Nanobody designs against ribosomal protein bS6 of Acinetobacter baylyi

A tryptophan, the only one in the target, sits in a run of strand residues crowded with charged side chains, next to a helix that offers valines and an isoleucine. This was the site on small ribosomal subunit protein bS6, from Acinetobacter baylyi, that a 112-residue nanobody addressed. All structures here were modeled rather than measured, so every effect on binding is a prediction.

Target sequence: MRHYEIVLLVHPDQSDQVVGMVERYISQIKEADGQIHRLEDWGRRQLAYPINKIHKAHYILMNVECGQTTLDELEELFRYNDAIIRNIIIRREHAITEESLLAKSAEEKRARKAQREEAQQIQDSAEA

Starting nanobody: EVQLVESGGGLVQAGGSLRLSCVASGITLDKYSMAWYRQPPGNERDWVATIWLKHPFYADSVKGRFTVSRDNAKNTLYLQMNSLEPEDTATYYCWDIGNDIWGQGTLVTVSS

This is the structural model for those sequences.
């Protein structure tokens, strides 16, 4: 079995389906003797760039340990689930202990937003 | 004001136990993900535990020793830490992932 980091972007209008689909994925991994090492449910978040004119998505991060067969089955489920607008699967060498890539990316976005808002406040003051 | 406040940290001998609390105000803790992270001195922040709905998840280094739980009536997230080791020394943060709100942290020091 190998370690994977899976990020699912679910259509924001389909957030009510997230609990059911994620519990199904948890069960499927566990039934094949896999493990879920970490699960982060980020809820609806602003996208860095639009996907099919959608500006937000419901973000789910899972760090899992599973076999290739289970991963292939999950990828098939993701591909044919119309509620999932993107999936990202990254192979990892070890069980995860550090901050998730999503957590780090969110901190970077907050830092850039704070800088931009500060710059806008300075510009607005200068125009008065 | 929406905020999370951790408490329960302190100095404890190796092998001891502590229970950390994270009290939310201005929001209701719910079934979405809540997490504990820790930052050892001079190191990056490490994931400790997450709870999503009824499902807890643990880093391998704390599995079997730590238990995450929440009490909806008290709007509080807990981390029960047993069999503490010096390597558990860190500032512990709670995180409401869905609202992207972190607490200020509570320091845990485990002496040998």
């Amino acid at each position: 079995m190998r370690h994977y980091e899976i990020v699912l972007l679910v259509h924001p209008d389909q957030s009510d389906q997230v609990v059911g689909m994620v519990e199904r994925y948890i069960s499927q991994i566990k039934e094949a003797d896999g493990q879920i090492h970490r699960l982060e449910d980020w809820g609806r978040r602003q996208l860095a760039y639009p996907i099919n004119k959608i500006h937000k998505a419901h973000y789910i991060l899972m760090n899992v340990e599973c076999g290739q067969t289970t991963l292939d089955e999950l990828e098939e489920l993701f591909r044919y689930n119309d509620a999932i607008i993107r999936n990202i699967i990254i192979r990892r060498e070890h069980a995860i202990t550090e901050e998730s890539l999503l957590a780090k990316s969110a901190e970077e976005k907050r830092a850039r937003k704070a800088q931009r808002e500060e710059a806008q406040q300075i510009q607005d003051s200068a125009e008065a | 004001e929406v905020q999370l406040v951790e408490s329960g940290g302190g100095l404890v001998q190796a092998g001891g136990s502590l229970r950390l609390s994270c009290v939310a105000s201005g929001i209701t803790l719910d079934k979405y993900s809540m997490a504990w992270y820790r930052q050892p001195p001079g190191n990056e922040r490490d994931w400790v535990a997450t709870i999503w709905l009824k499902h807890p998840f643990y880093a391998d280094s704390v599995k079997g020793r730590f238990t995450v739980s929440r009490d909806n009536a008290k709007n509080t997230l807990y981390l029960q830490m047993n069999s503490l080791e010096p390597e558990d020394t860190a500032t512990y943060y709670c995180w409401d992932i869905g609202n992207d709100i972190w607490g200020q942290g509570t320091l845990v020091t485990v002496s040998s």

Residues are numbered sequentially along each chain, not by an antibody scheme, and all mutations were in the binder. In the starting model, binder Trp52 and Phe57 in CDR2 covered the target's helix and adjoining strand, while CDR3 lay by target Trp42 and Arg45. This sequence was the first working design, the baseline that each mutant was built on and compared with until a better one replaced it.

Phe57→Tyr with Ile97→Pro yielded a binder predicted to grip the target far less firmly. Phe57 had rested on target Ile36 and Leu39, and Ile97 in CDR3 on target Glu40 and Trp42, with a backbone hydrogen bond to target Arg45. No reliable pose remained. A hydroxyl on a greasy patch or a proline constraining the loop could each have been responsible.

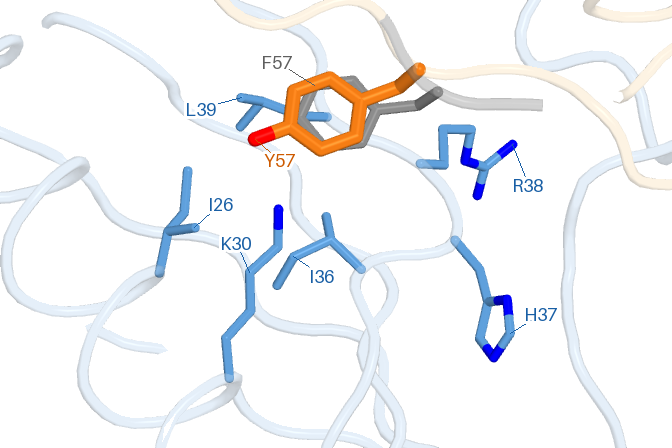
Phe57→Tyr near target Ile36, Arg38 and Leu39, with the old side chain gray, the new one orange and target residues blue. The close-ups each come from a single predicted structure, whose polar contacts are dashed; the discussion ignores those that don't recur across predictions.

Upon Phe57→Leu and Gly98→Ala, the modeled complex formed about as readily, and the working design stayed. Leu57 kept target Leu39 but lost Ile36, while the backbone hydrogen bond at 98 moved from target Arg45 to Arg44. In the shifted pose, binder Trp52 reached target Ile60 and binder Tyr37 lost its bond to target Glu40, so gains may have offset losses.

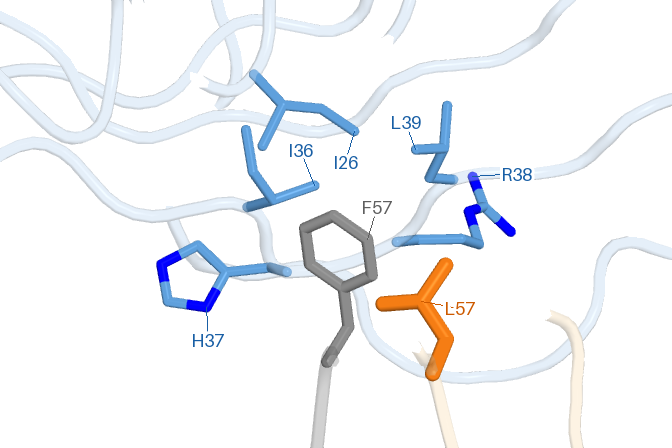
Phe57→Leu beside target Ile36 and Leu39.

For Phe57→Ala alone, predicted binding deteriorated sharply, and the binder had no dependable placement. A methyl group was probably too small to cover target Ile36 and Leu39 as the ring had.

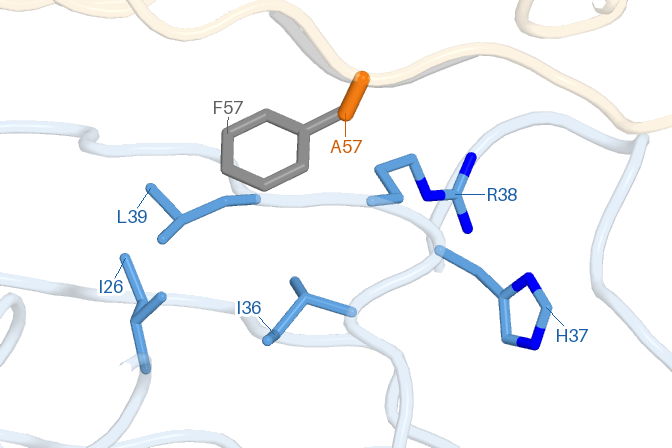
Phe57→Ala laid onto the earlier pose, near target Ile36 and Leu39.

Trp52→Phe produced looser predicted binding. The tryptophan had spanned target Val19, Val22, Glu23, Ile26, Leu39 and Asp41, and hydrogen-bonded to Asp41. Phenylalanine lost Glu23, Ile26 and that bond as the pose moved. The indole's breadth and its NH donor both seemed useful where helix met strand.

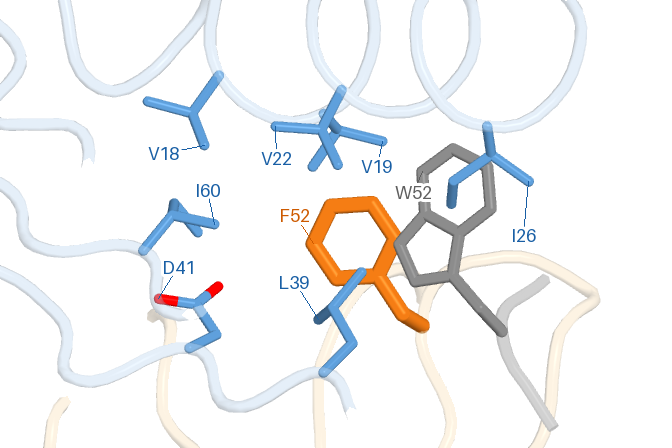
Trp52→Phe among target Val19, Val22, Ile26, Leu39 and Asp41.

Trp52→Tyr, Gly98→Ala and Asn99→Ala gave a binder expected to hold the target less firmly. Tyr52 retained only target Val22, Leu39 and Asp41. Ala98 lacked glycine's backbone bond to target Arg45, and Ala99 lost a faint contact with the same residue. The smaller ring echoed the phenylalanine result, though the three effects could not be separated.

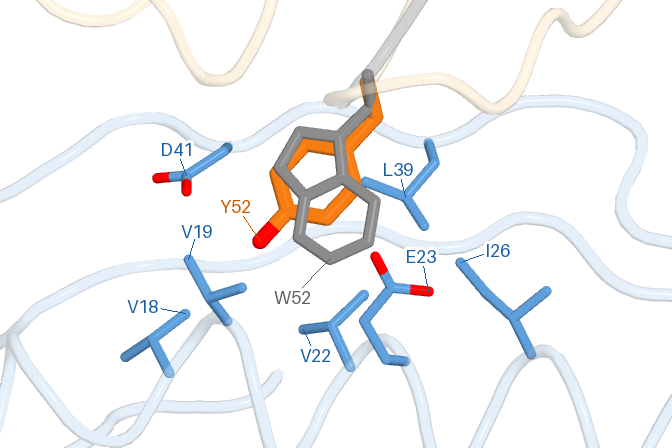
Trp52→Tyr with target Val19, Val22, Glu23, Ile26, Leu39 and Asp41.

Upon Ile97→Thr, the complex was predicted to form more readily, and this became the working design. The pose shifted, and residue 97 traded packing on target Glu40 and Trp42 for a hydrogen bond to the backbone of target Asp41, keeping its own backbone bond to target Arg45. Threonine is branched like isoleucine but carries a hydroxyl, which plausibly suited the polar backbone of the strand.

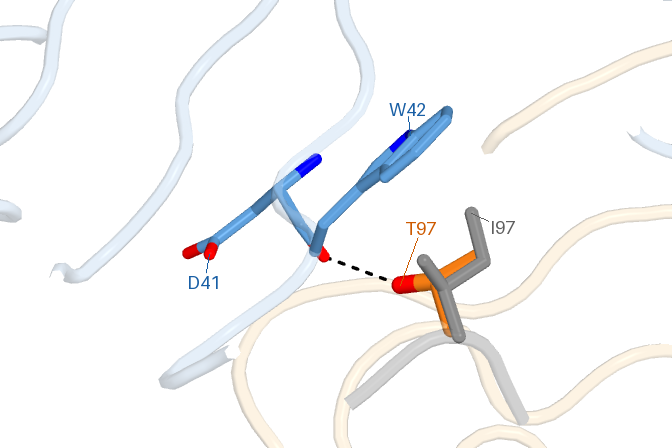
Ile97→Thr by target Asp41 and Trp42, with the old binder laid onto the new pose.

With Leu53→Phe, Thr97→Ile and Gly98→Phe, computed binding fell steeply and no credible pose emerged. Leu53 in CDR2 had touched target Val19, and Gly98 had grazed target Asp41 through Gly43. The reversion removed the useful hydroxyl, but Ile97 had docked in the starting design, so crowding by either new ring may have contributed.

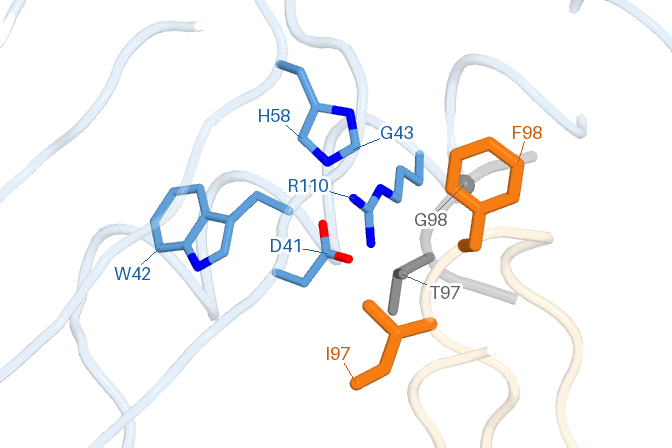
Thr97→Ile and Gly98→Phe near target Asp41, Trp42 and Gly43.

Ser33→Asp, Tyr58→Arg and Gly98→Arg led to looser modeled binding. Arg98 gained a salt bridge to target Asp41, but Asp33 in CDR1 pressed against that same acid, which serine had only brushed. Arg58, like the tyrosine, scarcely reached target His37, and binder Tyr32 slipped off target Val19. Repulsion between the aspartates may have outweighed the new bridge.

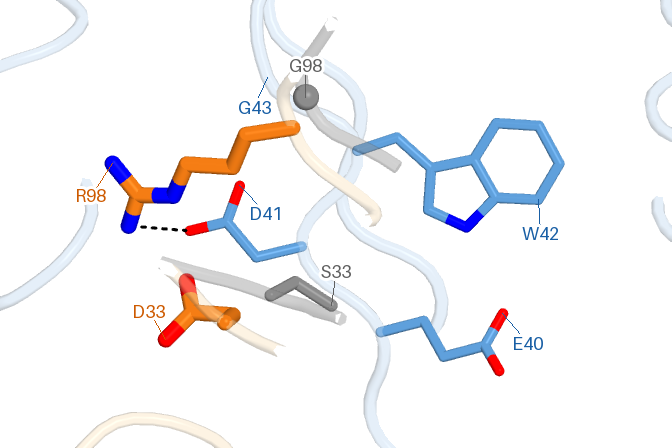
Gly98→Arg and Ser33→Asp around target Glu40, Asp41 and Trp42.

Thr50→Gly with Thr97→Ser made the predicted grip much weaker. Ser97 preserved both of threonine's hydrogen bonds and added packing on target Trp42, whereas Gly50 in CDR2 gave up light contact with target Leu39 and Glu40. The pose moved, taking binder Tyr32 from target Val19 to Trp42 and breaking the salt bridge from binder Asp100 to target Arg45. A hydroxyl at 97 was evidently not enough by itself.

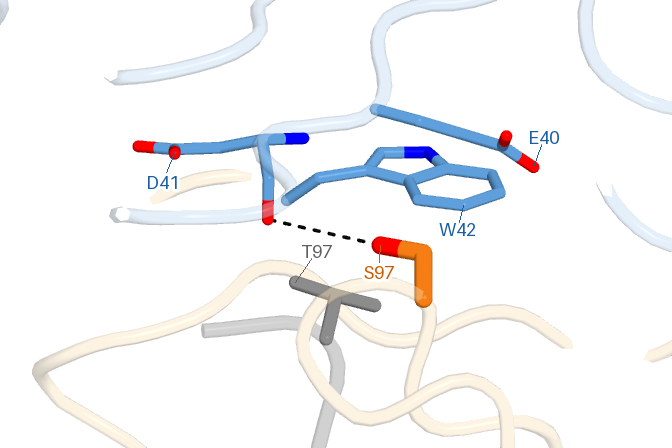
Thr97→Ser beside target Glu40, Asp41 and Trp42.

Upon Tyr32→Phe, Ser33→Gly and Phe57→Leu, the modeled complex formed far less readily, with no settled pose. Tyr32 had lain on target Val19, Ser33 near target Glu40 and Asp41, and Phe57 on target Ile36, Arg38 and Leu39. Leu57 had been tolerated earlier, which cast suspicion on the CDR1 pair, although the background differed.

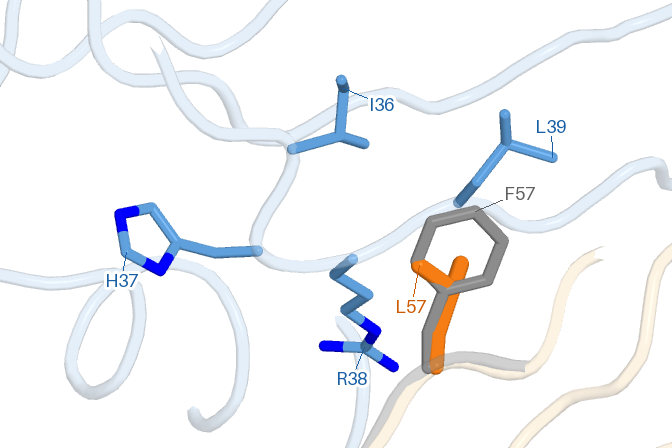
Phe57→Leu laid onto the earlier pose, by target Ile36, Arg38 and Leu39.

For Phe57→Ile alone, predicted binding also deteriorated greatly, and the binder could not be placed with confidence. Hydrophobicity did not suffice in this background, perhaps because a branched side chain fitted target Ile36, Arg38 and Leu39 differently from a flat ring.

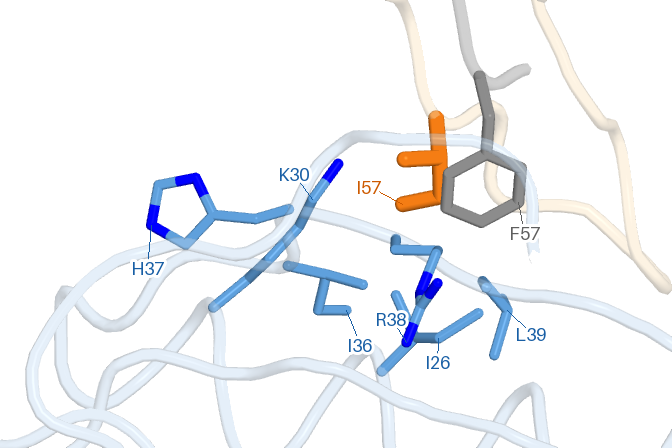
Phe57→Ile near target Ile36, Arg38 and Leu39.

Trp52→Tyr, Phe57→Tyr and Thr97→Pro produced far looser computed binding and no trustworthy pose. Together they altered the indole against the target helix, the ring on target Leu39 and the hydroxyl at the target Asp41 backbone. Disturbing all these anchors at once left the cause unresolved.

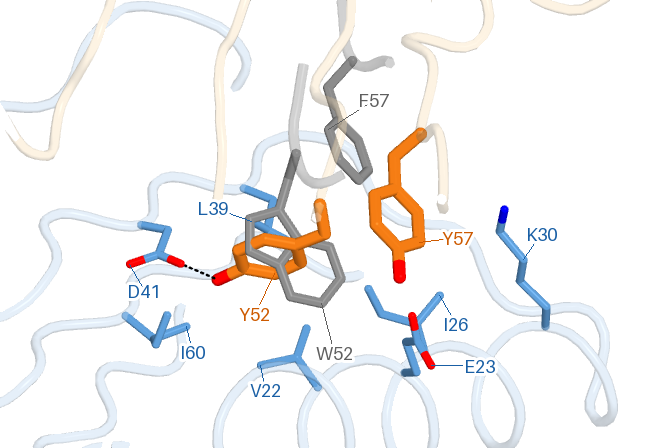
Trp52→Tyr and Phe57→Tyr with target Val22, Ile26, Leu39 and Asp41.

Ser33→Ala yielded a binder predicted to hold on much less firmly. Serine had been in only marginal contact with target Glu40 and Asp41. Alanine packed on Asp41, and binder Trp47 regained target His37, so the contacts did not explain the drop. A small polar group may simply be the better neighbor for these acids.

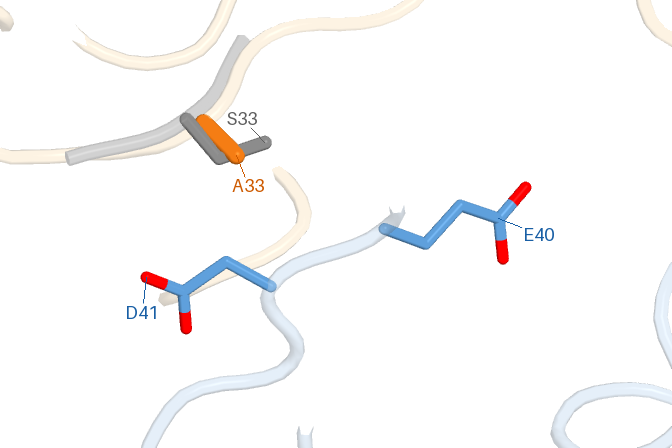
Ser33→Ala next to target Glu40 and Asp41.

Upon Leu53→Val, Phe57→Ile and Tyr58→Ile, the complex was expected to form more readily, and the triple mutant became the working design. Residue 53 moved from target Val19 to Glu23, Ile57 covered the same Ile36, Arg38 and Leu39 as phenylalanine, and Ile58 remained at the fringe of target His37. The shift brought binder Tyr37 and Trp47 onto target Glu40 and binder Thr50 onto target Leu39, while the Thr97 bond to target Asp41 and the Asp100 bridge to target Arg45 lapsed. Since Ile57 alone had fared badly, one or both companions apparently made it viable.

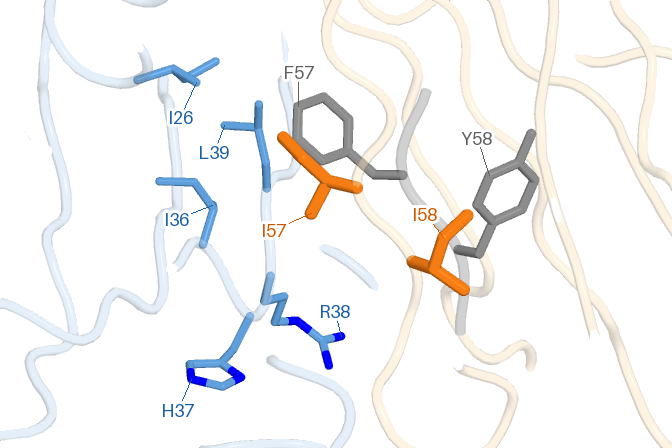
Phe57→Ile and Tyr58→Ile along target Ile36, His37, Arg38 and Leu39.

With Ile58→Leu, Gly98→Pro and Ile101→Pro, modeled binding dropped sharply. None of the new residues held a steady target contact, although the old ones had offered little, and binder Ile57 lost target Arg38. Gains elsewhere, including binder Ser33 bonding to target Asp41, did not compensate. The prolines may have distorted CDR3, or Leu58 may have unsettled its neighbor.

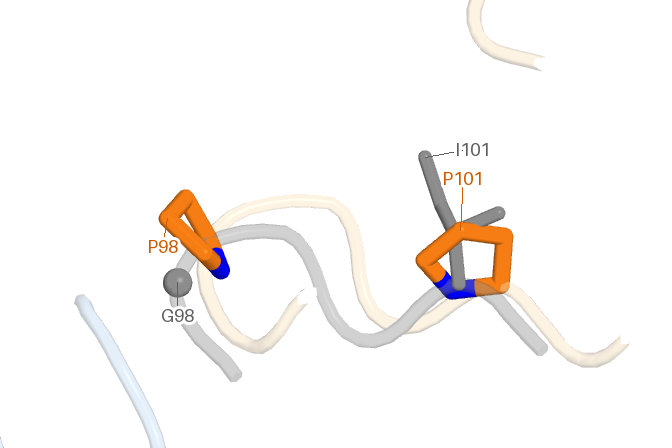
Gly98→Pro and Ile101→Pro, with the old binder laid onto the new pose and no target residue close enough to draw.

Ser33→Leu with Trp95→Gln produced much looser predicted binding, without a convincing pose. Trp95 in CDR3 had packed on target Asp41 and Trp42, and Ser33 had just reached target Val19. Losing a broad aromatic surface and enlarging a small polar residue were both plausible causes.

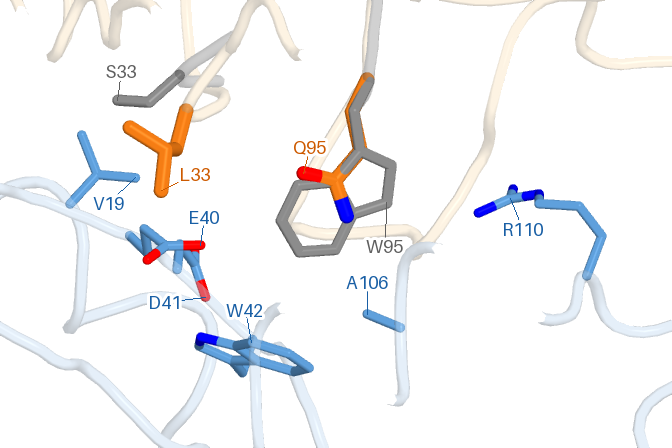
Trp95→Gln and Ser33→Leu laid onto the earlier pose, near target Val19, Asp41 and Trp42.

Ile58→Met gave a binder whose computed grip was far weaker. Both side chains only skimmed target His37, and binder Ser33 and His55 even gained hydrogen bonds to target Asp41 and Glu23. As in the Leu58 design, however, binder Ile57 lost target Arg38. Isoleucine at 58 may have helped position its neighbor, since its direct contact explained little.

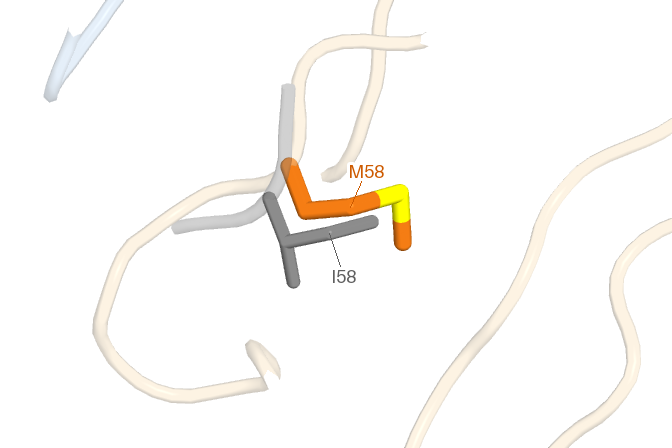
Ile58→Met, with no target residue close enough to draw.

Upon Thr50→Leu, Trp52→Ser and Ile57→Asp, the predicted complex formed far less readily and had no well-supported pose. Thr50 had hydrogen-bonded to the backbone of target Leu39, Trp52 had filled the space between helix and strand, and Ile57 had covered target Ile36 and Leu39. Removing that bond and putting polar residues on the nonpolar patch probably dismantled the CDR2 interface.

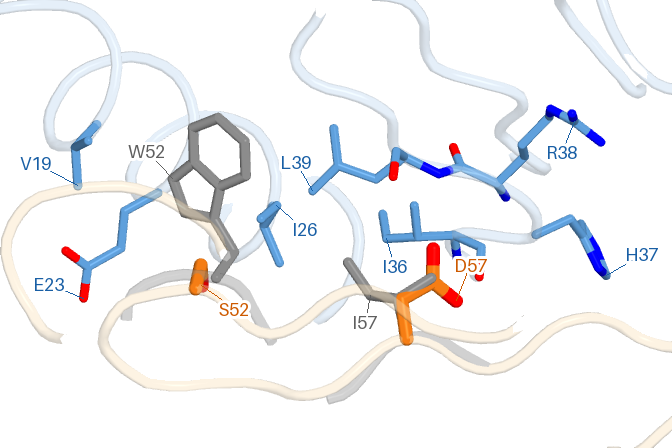
Trp52→Ser and Ile57→Asp laid onto the earlier pose, near target Val19, Ile26, Ile36 and Leu39.

For Lys54→Glu with Asp100→Arg, predicted binding improved, and both mutations entered the working design. Lys54 in CDR2 had grazed target Glu23, and Glu54 made no lasting contact. Asp100 had hardly reached target Arg45, whereas Arg100 hydrogen-bonded to the backbones of target Trp42 and Arg44, despite the like charge of Arg45 nearby. Binder Asp60 also settled against target His37 as the pose shifted. Arginine's reach and multiple donors offered a likely explanation, but neither mutation was tested alone.

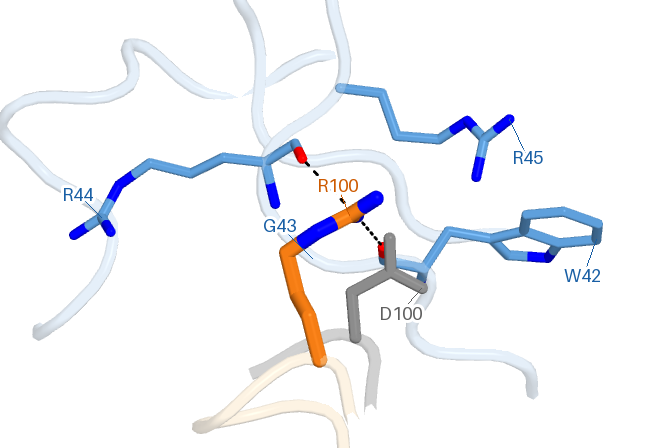
Asp100→Arg by target Trp42, Gly43, Arg44 and Arg45, with the old binder laid onto the new pose.

That design was the best overall, with a confidently modeled interface and far better predicted binding than the start. It carried Leu53→Val, Lys54→Glu, Phe57→Ile, Tyr58→Ile, Ile97→Thr and Asp100→Arg.

Final nanobody: EVQLVESGGGLVQAGGSLRLSCVASGITLDKYSMAWYRQPPGNERDWVATIWVEHPIIADSVKGRFTVSRDNAKNTLYLQMNSLEPEDTATYYCWDTGNRIWGQGTLVTVSS

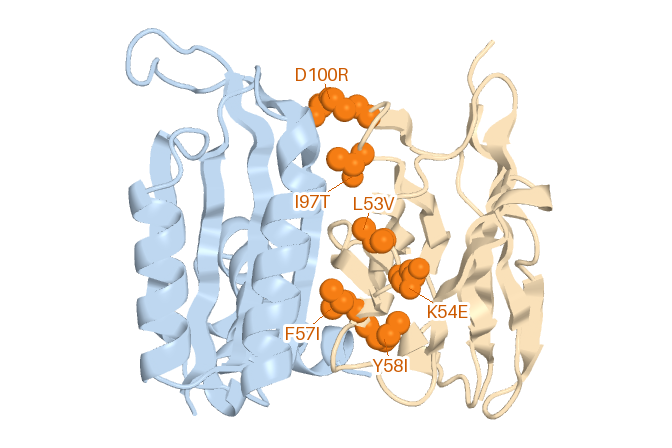
The whole final complex, with the target pale blue, the binder pale orange and side chains that differ from the start as orange spheres.

The predictions favored a large hydrophobic anchor between the target's helix and strand, flanked by hydrogen bonds to the target backbone. Binder Trp52 supplied the anchor, reaching target Val18, Val19, Val22, Ile26, Leu39 and Ile60, and every design that shrank it fared worse. Position 57 needed a sizable nonpolar side chain over target Ile36, Arg38 and Leu39, with isoleucine succeeding only alongside Val53 and Ile58. In the final model, binder Trp47 and Thr50 bonded to the backbone of target Leu39, Trp95 and Thr97 to that of Asp41, and Arg100 to those of Trp42 and Arg44. Binder framework residues Tyr37 and Asp60 added bonds to target Glu40 and His37.

The predictions also favored keeping serine at binder position 33 and isoleucine at 58, where single substitutions were very costly despite minimal direct contact. They argued against alanine at 57 and, less directly because these came only in combinations, against prolines in CDR3, bulky residues at 98 and an added acid beside target Asp41.